# Side-chain replacements in a minibinder against an ArsR regulator

The target is an ArsR-family transcriptional regulator from Deferribacter desulfuricans.

Target sequence: MFYNENMETLLEEIKNKKLVLDVFKALSNELRLDIVQSLSKSPKYVNDLQEEFSNYDPTSISKQLAVLKNSGIVDSVREGKKIKYYLKLDCVGKMIMCIDSH

Starting binder sequence: PESESFSTLFDQNDALFDEFEPSMAAAFARFAERTGADSDDVDLVIQAMFEKADVLSENSGNERAVRLFFDFFEFLLESNSDPETILEAIEALP

Here is the predicted structure of the unmutated complex.
Amino acid sequence: MFYNENMETLLEEIKNKKLVLDVFKALSNELRLDIVQSLSKSPKYVNDLQEEFSNYDPTSISKQLAVLKNSGIVDSVREGKKIKYYLKLDCVGKMIMCIDSH
Amino acid sequence: PESESFSTLFDQNDALFDEFEPSMAAAFARFAERTGADSDDVDLVIQAMFEKADVLSENSGNERAVRLFFDFFEFLLESNSDPETILEAIEALP
């Protein structure tokens, strides 16, 4: 039977294991999860995120954004003097929603 | 294995920065007050710092190099440098 062995071979290899591991590690933090949730709704400027998460030090917000950016989950674009963050890996937002619904 | 080594270095950088975070946050606050840097300027500097730390970690595989970088960076923040000068200094590091 072809499908049992070949399906297992096709399903065994994660194409980009580094990316997957980095994403899960980056999501293992309450604040980073909340930031990803916020960005899944809309892109946000740095000021918007600082205001939304005002119980955290601004430096801590920027640190968490750096972790999310370096893991490939979020990215930023410069619009004149302002910096806007957005969810680069859209599927991460969907994955969090899927897990949360159970 | 290459995957395990990379994941280990990522954990090291995150844990290492946690040691620096209280003093670094204070340094950034003084930097912003001294230079008039706004939230966007401070975020840009912080992003450049972490990008360089990741590069140093990947190239050296050495916590010591990243620790020395954070020490140097904190010193830069306490200097009389403006945000652009700090970004140029980070870029110039090997």

All structures here were computed rather than measured, so every effect on binding is a prediction.

## Round 1: Phenylalanine 10 to leucine

The first replacement was phenylalanine 10 to leucine, in the binder's first helix, where the ring rested against target Val67.

It was predicted to be tolerated, with no real gain, and the starting sequence remained the working design. Leu10 leaned toward target Lys25 instead, while binder Phe28 reached target Thr59. A smaller hydrophobic side chain apparently sufficed here.

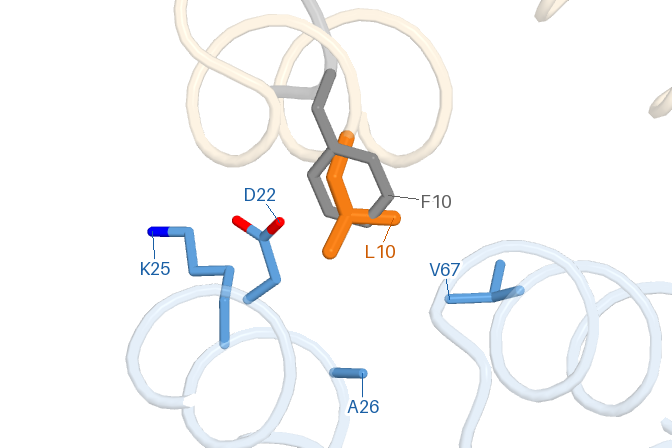
Phenylalanine 10 to leucine near target Lys25, Ala26 and Val67, with the old side chain gray, the new one orange and target residues blue. Here and below, any dashes link polar atoms that lie close in one sampled model; the description keeps to bonds found in a majority of the models.

## Round 2: Isoleucine 46 to arginine

In the second helix, Ile46 lay against target Thr59 and Ser62. This round changed it to arginine.

Predicted affinity was about the same, and the replacement was not kept. Arg46 touched target Pro58 and Ser62, and the binder shifted. Its Glu21 gained a hydrogen bond to the backbone of target Ser60, while its Ser39 lost those to target Asn47 and Gln50. The gains and losses may have cancelled.

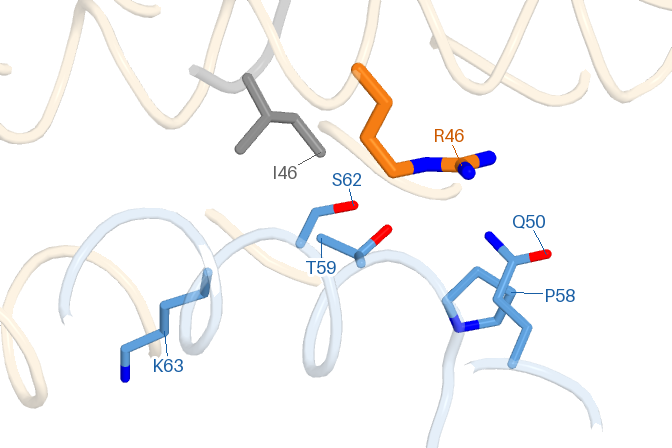
Isoleucine 46 to arginine, with target Pro58, Thr59 and Ser62.

## Round 3: Glutamine 47 to alanine

Next came glutamine 47 to alanine, also in the second helix. The glutamine touched target Ala66 and hydrogen-bonded to target Tyr85 and the backbone of target Ser62.

The variant was predicted to bind far more weakly and was dropped. It could not be placed reliably on the target. Alanine has neither the reach nor the amide to link those partners, which suggests that the link mattered.

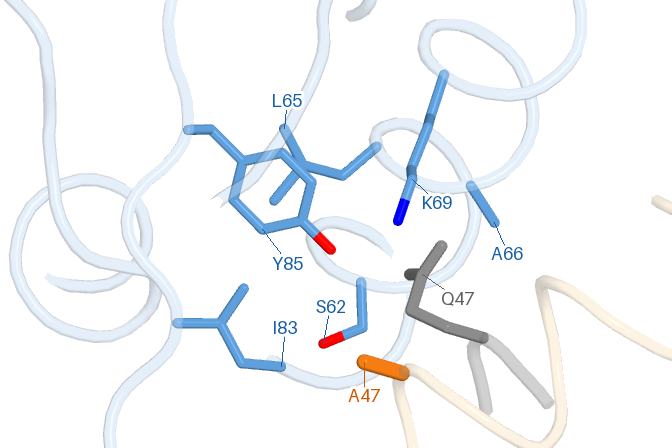
Glutamine 47 to alanine, with target Ser62, Ala66 and Tyr85.

## Round 4: Alanine 25 to valine and glutamine 47 to threonine

Two replacements came together: alanine 25 to valine and glutamine 47 to threonine. Ala25, in the first helix, grazed target Asp57 and Thr59, while Gln47 bridged target Ser62 and Tyr85.

The pair was expected to hurt badly and was discarded, with no dependable binding arrangement found. Threonine can form hydrogen bonds but is probably too short to make glutamine's. Valine, which fits helices less well than alanine, may have contributed too.

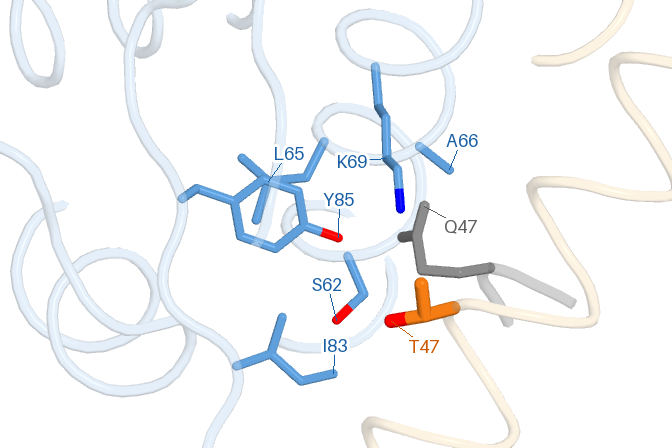
Glutamine 47 to threonine, with target Ser62, Ala66 and Tyr85.

## Round 5: Glutamate 21 to asparagine and serine 39 to threonine

This round combined glutamate 21 to asparagine, in the first helix, with serine 39 to threonine, in the second. Glu21 brushed target Ser60 and Lys63, and Ser39 hydrogen-bonded to target Asn47 and Gln50.

Predicted affinity was lower, so neither was kept. Thr39 held on to Gln50 and touched target Val46 but lost the bond to Asn47. Asn21 made only glancing contact and lacked a negative charge to complement Lys63. Either change could explain the decline.

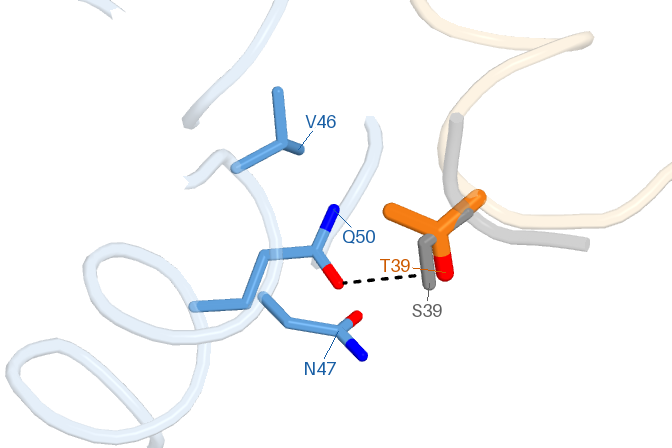
Serine 39 to threonine, with target Val46, Asn47 and Gln50.

## Round 6: Glutamate 21 to tyrosine

Glutamate 21 to tyrosine put an aromatic ring where the binder lightly touched target Ser60 and Lys63.

This was predicted to be highly damaging and was set aside. The binder's position on the target became uncertain. The ring may have been too bulky, or the glutamate's charge may have mattered more than its light contact suggested.

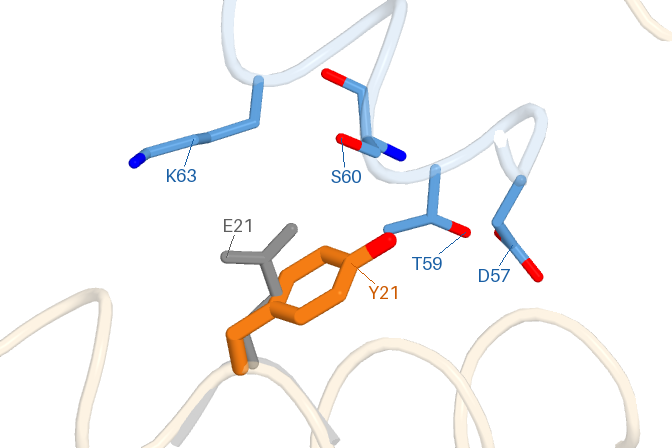
Glutamate 21 to tyrosine, laid onto the earlier design's pose, with target Thr59, Ser60 and Lys63.

## Round 7: Phenylalanine 10 to glutamine and aspartate 38 to glutamate

Phenylalanine 10 to glutamine was paired with aspartate 38 to glutamate. Phe10 sat against target Val67, and Asp38, in the loop before the second helix, formed a salt bridge with target Lys81.

Together they were predicted to weaken binding greatly and were dropped. No trustworthy complex emerged. Unlike leucine, glutamine put a polar group at a hydrophobic contact, but the longer acid could also have disturbed the loop.

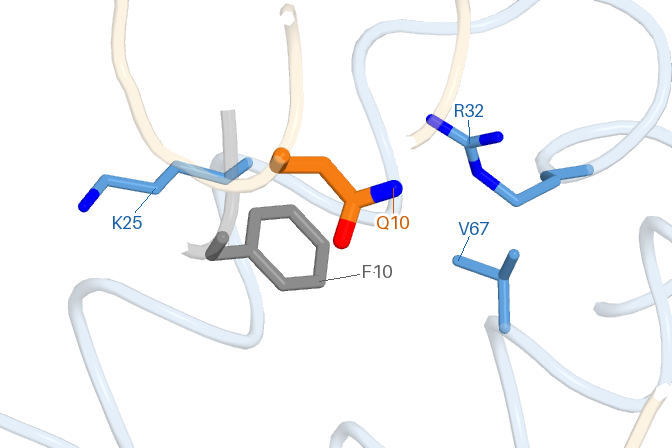
Phenylalanine 10 to glutamine, with target Lys25, Arg32 and Val67.

## Round 8: Aspartate 54 to leucine

Asp54, further along the second helix, hydrogen-bonded to target Asn70. The replacement here was aspartate 54 to leucine.

The variant was predicted to bind more tightly and became the working design. Leu54 settled against target Ala66, Val67 and Asn70. The alanine and valine offer a nonpolar surface, which probably suited leucine better than a charged group.

The binder also shifted. Its Phe10, Glu21 and Asp40 gained contact with target Ala26, Ser60 and Lys81, respectively. Binder Asp14 lost its salt bridge to target Lys63, and binder Ser39 lost its hydrogen bonds to target Asn47 and Gln50.

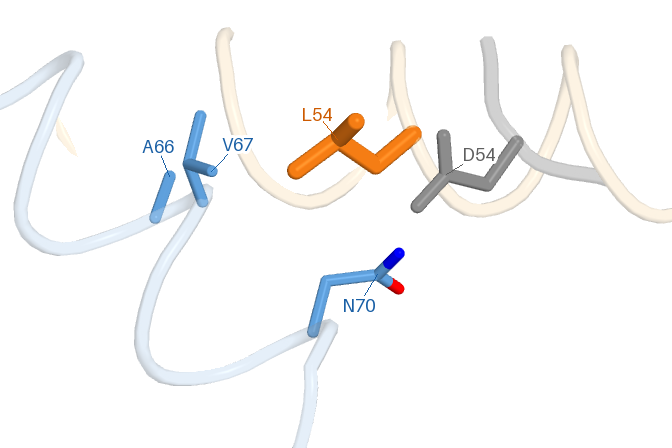
Aspartate 54 to leucine, with target Ala66, Val67 and Asn70.

## Round 9: Glutamate 21 to leucine and aspartate 40 to tryptophan

With Leu54 in place, the next replacements were glutamate 21 to leucine and aspartate 40 to tryptophan. Glu21 now hydrogen-bonded to target Ser60 and formed a salt bridge with target Lys63. Asp40, early in the second helix, touched target Lys81 and paired with target Lys82.

Predicted affinity was far lower, and both were rejected. The variant had no reliable placement. Swapping acids for hydrophobic groups beside lysines was a likely cause, though the two effects could not be separated.

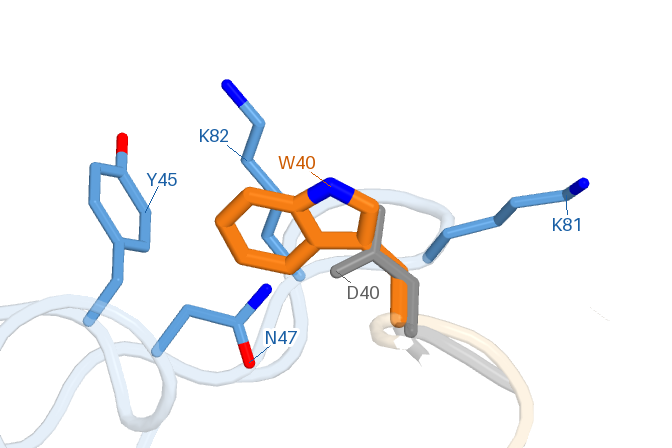
Aspartate 40 to tryptophan, with target Asn47, Lys81 and Lys82.

## Round 10: Glutamine 47 to lysine

Glutamine 47 to lysine exchanged an amide for a positive charge. In the working design, Gln47 hydrogen-bonded to target Ser62 and Tyr85 and lay against target Ile83.

The replacement was expected to hurt severely and was not kept. Lys47 bonded to target Ser76 and Tyr85 but left Ser62 and came up against the like-charged target Lys69. The binder moved, breaking the salt bridge between its Glu21 and target Lys63. Taken with alanine and threonine, this suggested that the site needs both glutamine's length and its neutral amide.

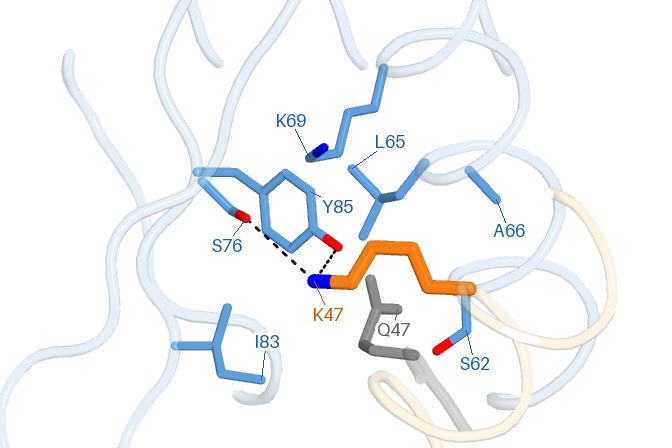
Glutamine 47 to lysine, with target Ser62, Lys69, Ser76 and Tyr85.

## Round 11: Serine 7 to tyrosine

Near the start of the first helix, Ser7 only skimmed target Lys25. It was changed to tyrosine.

This was predicted to weaken binding, so the serine stayed. Tyr7 did reach target Leu21, and the contacts do not explain why the result was poorer.

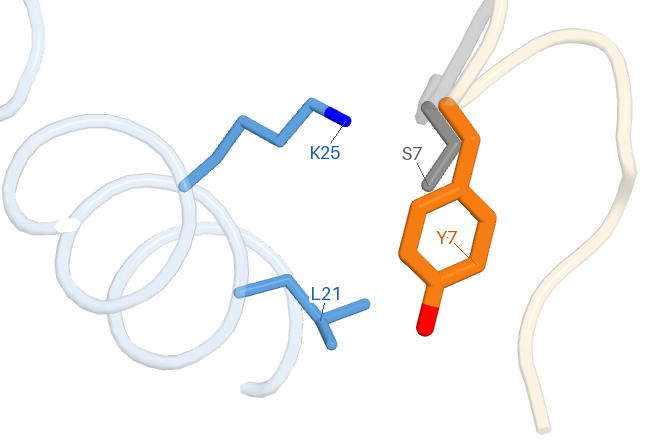
Serine 7 to tyrosine, with target Leu21 and Lys25.

## Round 12: Phenylalanine 10 to leucine and asparagine 13 to phenylalanine

Phenylalanine 10 to leucine returned alongside asparagine 13 to phenylalanine, a turn further along the helix. Phe10 now touched target Lys25, Ala26 and Val67, while Asn13 had no consistent partner.

The combination was predicted to be very damaging and was dropped. Leu10 retained only Val67, and Phe13 lay against target Lys63. That lysine regained its salt bridge with binder Asp14 but lost the one with binder Glu21.

The new ring may have disturbed the charge pairing. However, leucine had been tolerated only before the binder shifted in round 8, so it could also have been costly here.

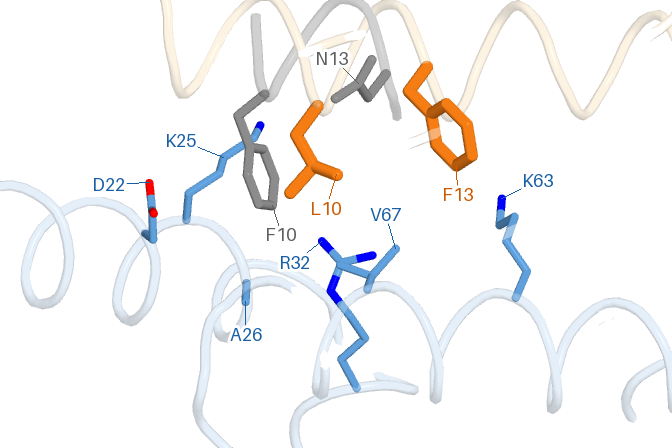
Phenylalanine 10 to leucine and asparagine 13 to phenylalanine, with target Lys25, Ala26, Lys63 and Val67.

## Round 13: Aspartate 18 to glycine

Aspartate 18 to glycine fell within the first helix, where Asp18 formed a salt bridge with target Lys63.

The variant was predicted to bind much more weakly and was discarded, its placement unresolved. Glycine removes the charge and also tends to destabilize helices, so both effects may have been at work.

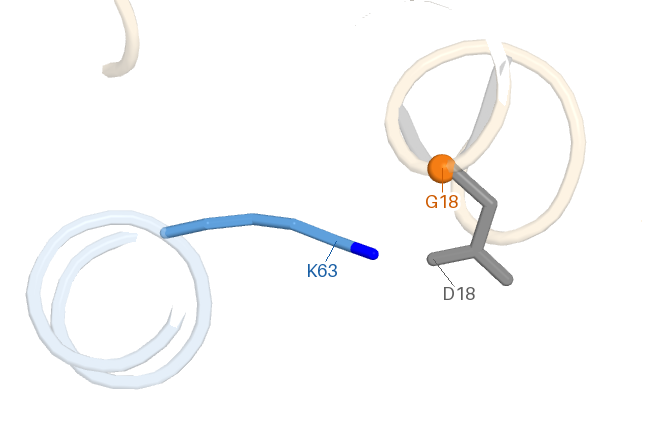
Aspartate 18 to glycine, with target Lys63.

## Round 14: Phenylalanine 6 to tryptophan and glutamate 51 to glutamine

This round joined phenylalanine 6 to tryptophan with glutamate 51 to glutamine. Phe6, in the first helix, touched target Lys18 and Leu21. Glu51, in the second, formed a salt bridge with target Lys69 and a hydrogen bond with target Tyr85.

Predicted affinity was much lower, and the working design stood. Trp6 found no lasting contact. Gln51 stayed beside Lys69 and bonded to the backbone of target Ala66, but lost the salt bridge and the Tyr85 bond. Binder Glu58 paired with target Lys18 while nearing the like-charged target Asp22. Both replaced positions lost interactions, so either could have been responsible.

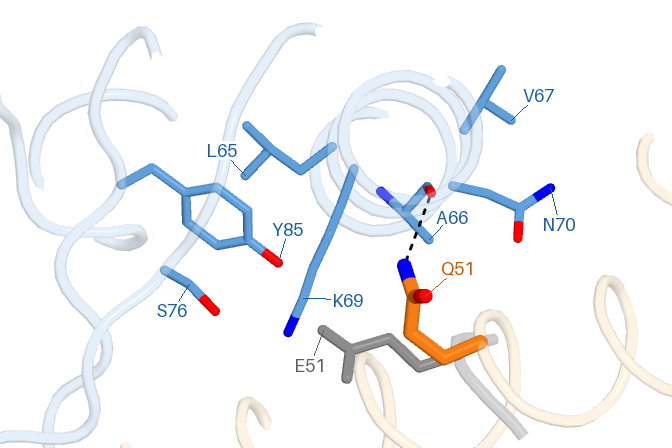
Glutamate 51 to glutamine, with target Ala66, Lys69 and Tyr85.

## Round 15: Aspartate 40 to asparagine

Aspartate 40 to asparagine removed the charge from a residue that touched target Lys81 and formed a salt bridge with target Lys82.

The replacement was predicted to be tolerated but offered no advantage and was not adopted. Asn40 stayed against Lys81 without the salt bridge, and binder Ile46 gained contact with target Thr59. This charge therefore seemed dispensable, at least when size and polarity were preserved.

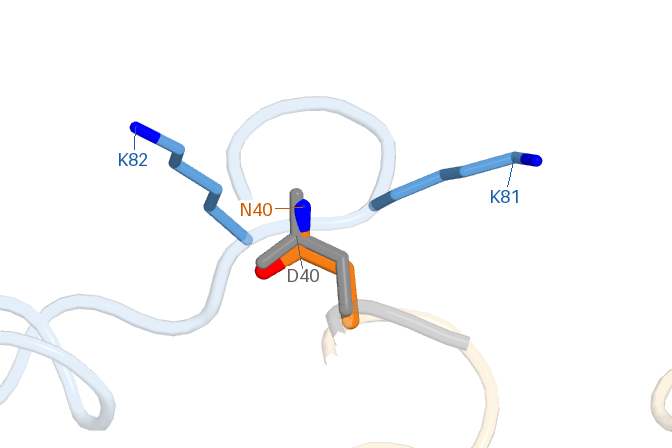
Aspartate 40 to asparagine, with target Lys81 and Lys82.

## Round 16: Phenylalanine 50 to tryptophan and glutamate 58 to asparagine

Both phenylalanine 50 to tryptophan and glutamate 58 to asparagine lay in the second helix. Phe50 rested against target Thr59 and Lys63, and Glu58 hydrogen-bonded to target Asn70.

The pair was predicted to strengthen binding greatly and joined Leu54 in the working design. Trp50 kept the old contacts, added target Ser62 and hydrogen-bonded to the backbone of Thr59. Asn58 preserved the bond to Asn70. Binder Ile46 gained contact with Thr59, while binder Asp43 left target Val46.

Tryptophan offers a broader ring and an NH donor that phenylalanine lacks, which plausibly suited this site. Removing the charge at position 58 may also have helped, and neither replacement was tested alone.

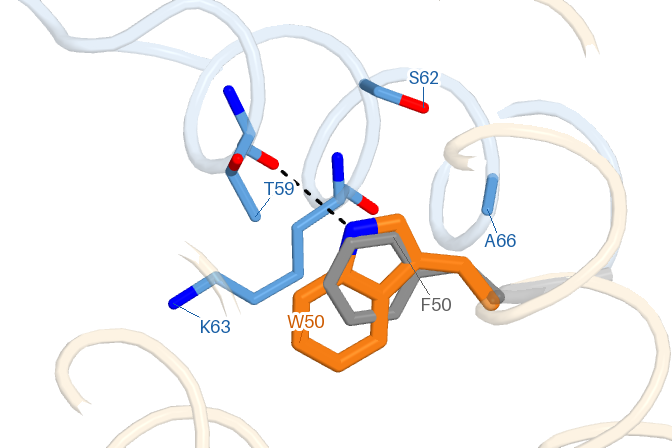
Phenylalanine 50 to tryptophan, with target Thr59, Ser62 and Lys63.

## Round 17: Serine 5 to proline

Serine 5 to proline altered the loop before the first helix, where Ser5 had no regular contact with the target.

It was expected to hurt considerably and was rejected. Pro5 made no regular contact either, so the interface offers no explanation. Proline's rigid backbone might have disturbed the start of the helix.

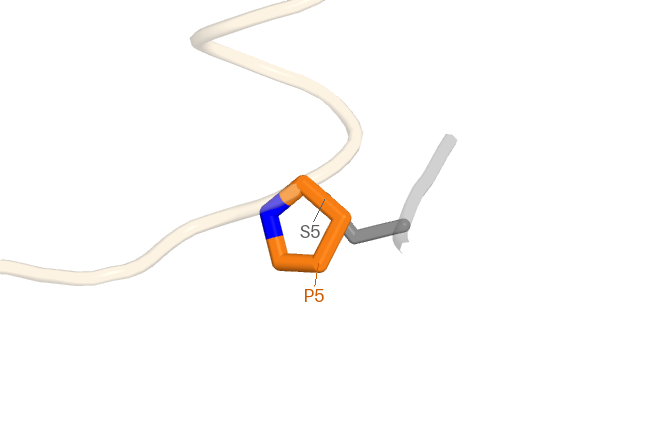
Serine 5 to proline, with no target residue close enough to be drawn.

## Round 18: Alanine 25 to leucine

In the working design, Ala25 sat against target Thr59. This round changed it to leucine.

Binding was predicted to be far weaker, and the alanine was retained. Despite its size, Leu25 only grazed Thr59. Binder Glu21 and Gln47 gained hydrogen bonds to target Ser60 and Ser62, but binder Phe10, Phe17 and Asp40 lost interactions with target Val67, Lys63 and Lys82, respectively. The larger side chain may have kept the helix from seating closely, which would also fit the valine variant in round 4.

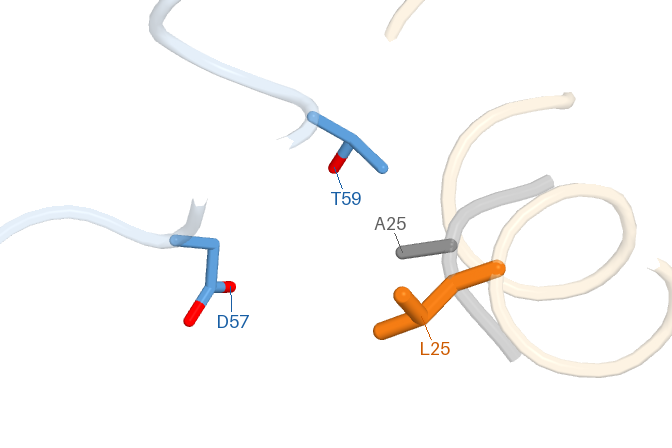
Alanine 25 to leucine, with target Asp57 and Thr59.

## The final design

The best design came from round 16 and carried phenylalanine 50 to tryptophan, aspartate 54 to leucine and glutamate 58 to asparagine. It was predicted to bind far more tightly than the starting design, with a confidently modeled interface.

Final binder sequence: PESESFSTLFDQNDALFDEFEPSMAAAFARFAERTGADSDDVDLVIQAMWEKALVLSNNSGNERAVRLFFDFFEFLLESNSDPETILEAIEALP

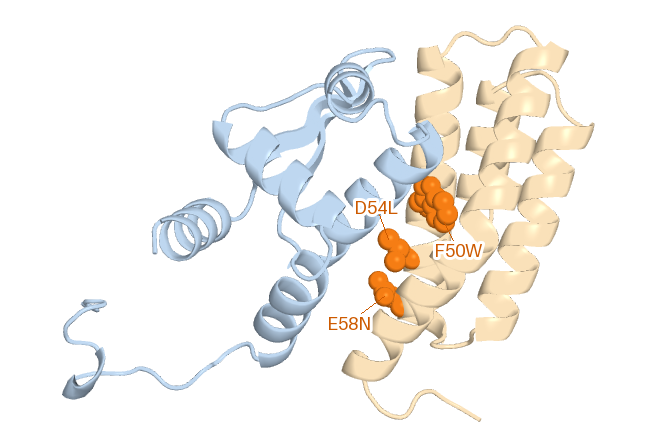
The whole final complex, with the target pale blue, the binder pale orange and side chains that differ from the start as orange spheres.

## What this target wants from a binder

The predictions favored a second binder helix fitted closely along the target from Thr59 to Asn70. At binder position 54, they favored leucine over aspartate beside target Ala66 and Asn70. They also favored the combination of Trp50, bonded to the backbone of target Thr59, and a neutral Asn58 facing target Asn70. Binder Gln47, reaching target Ile83 and Tyr85, appeared central, since every variant with a shorter or positively charged residue there fared much worse.

Around that core, the models favored acids facing the target's lysines, especially binder Asp18 and Glu21 at target Lys63. Binder Glu51 at target Lys69 also seemed worth keeping, though it was changed only in a pair. Position 10 appeared to suit a hydrophobic side chain near target Val67, and position 25 a small one against target Thr59. There was more freedom at positions 40 and 46, which tolerated asparagine and arginine, respectively.

The predictions argued against added bulk at binder positions 7, 21 and 25, glycine at 18 and proline at 5. New contacts alone were a poor guide, as several variants gained them and were still predicted to bind more weakly.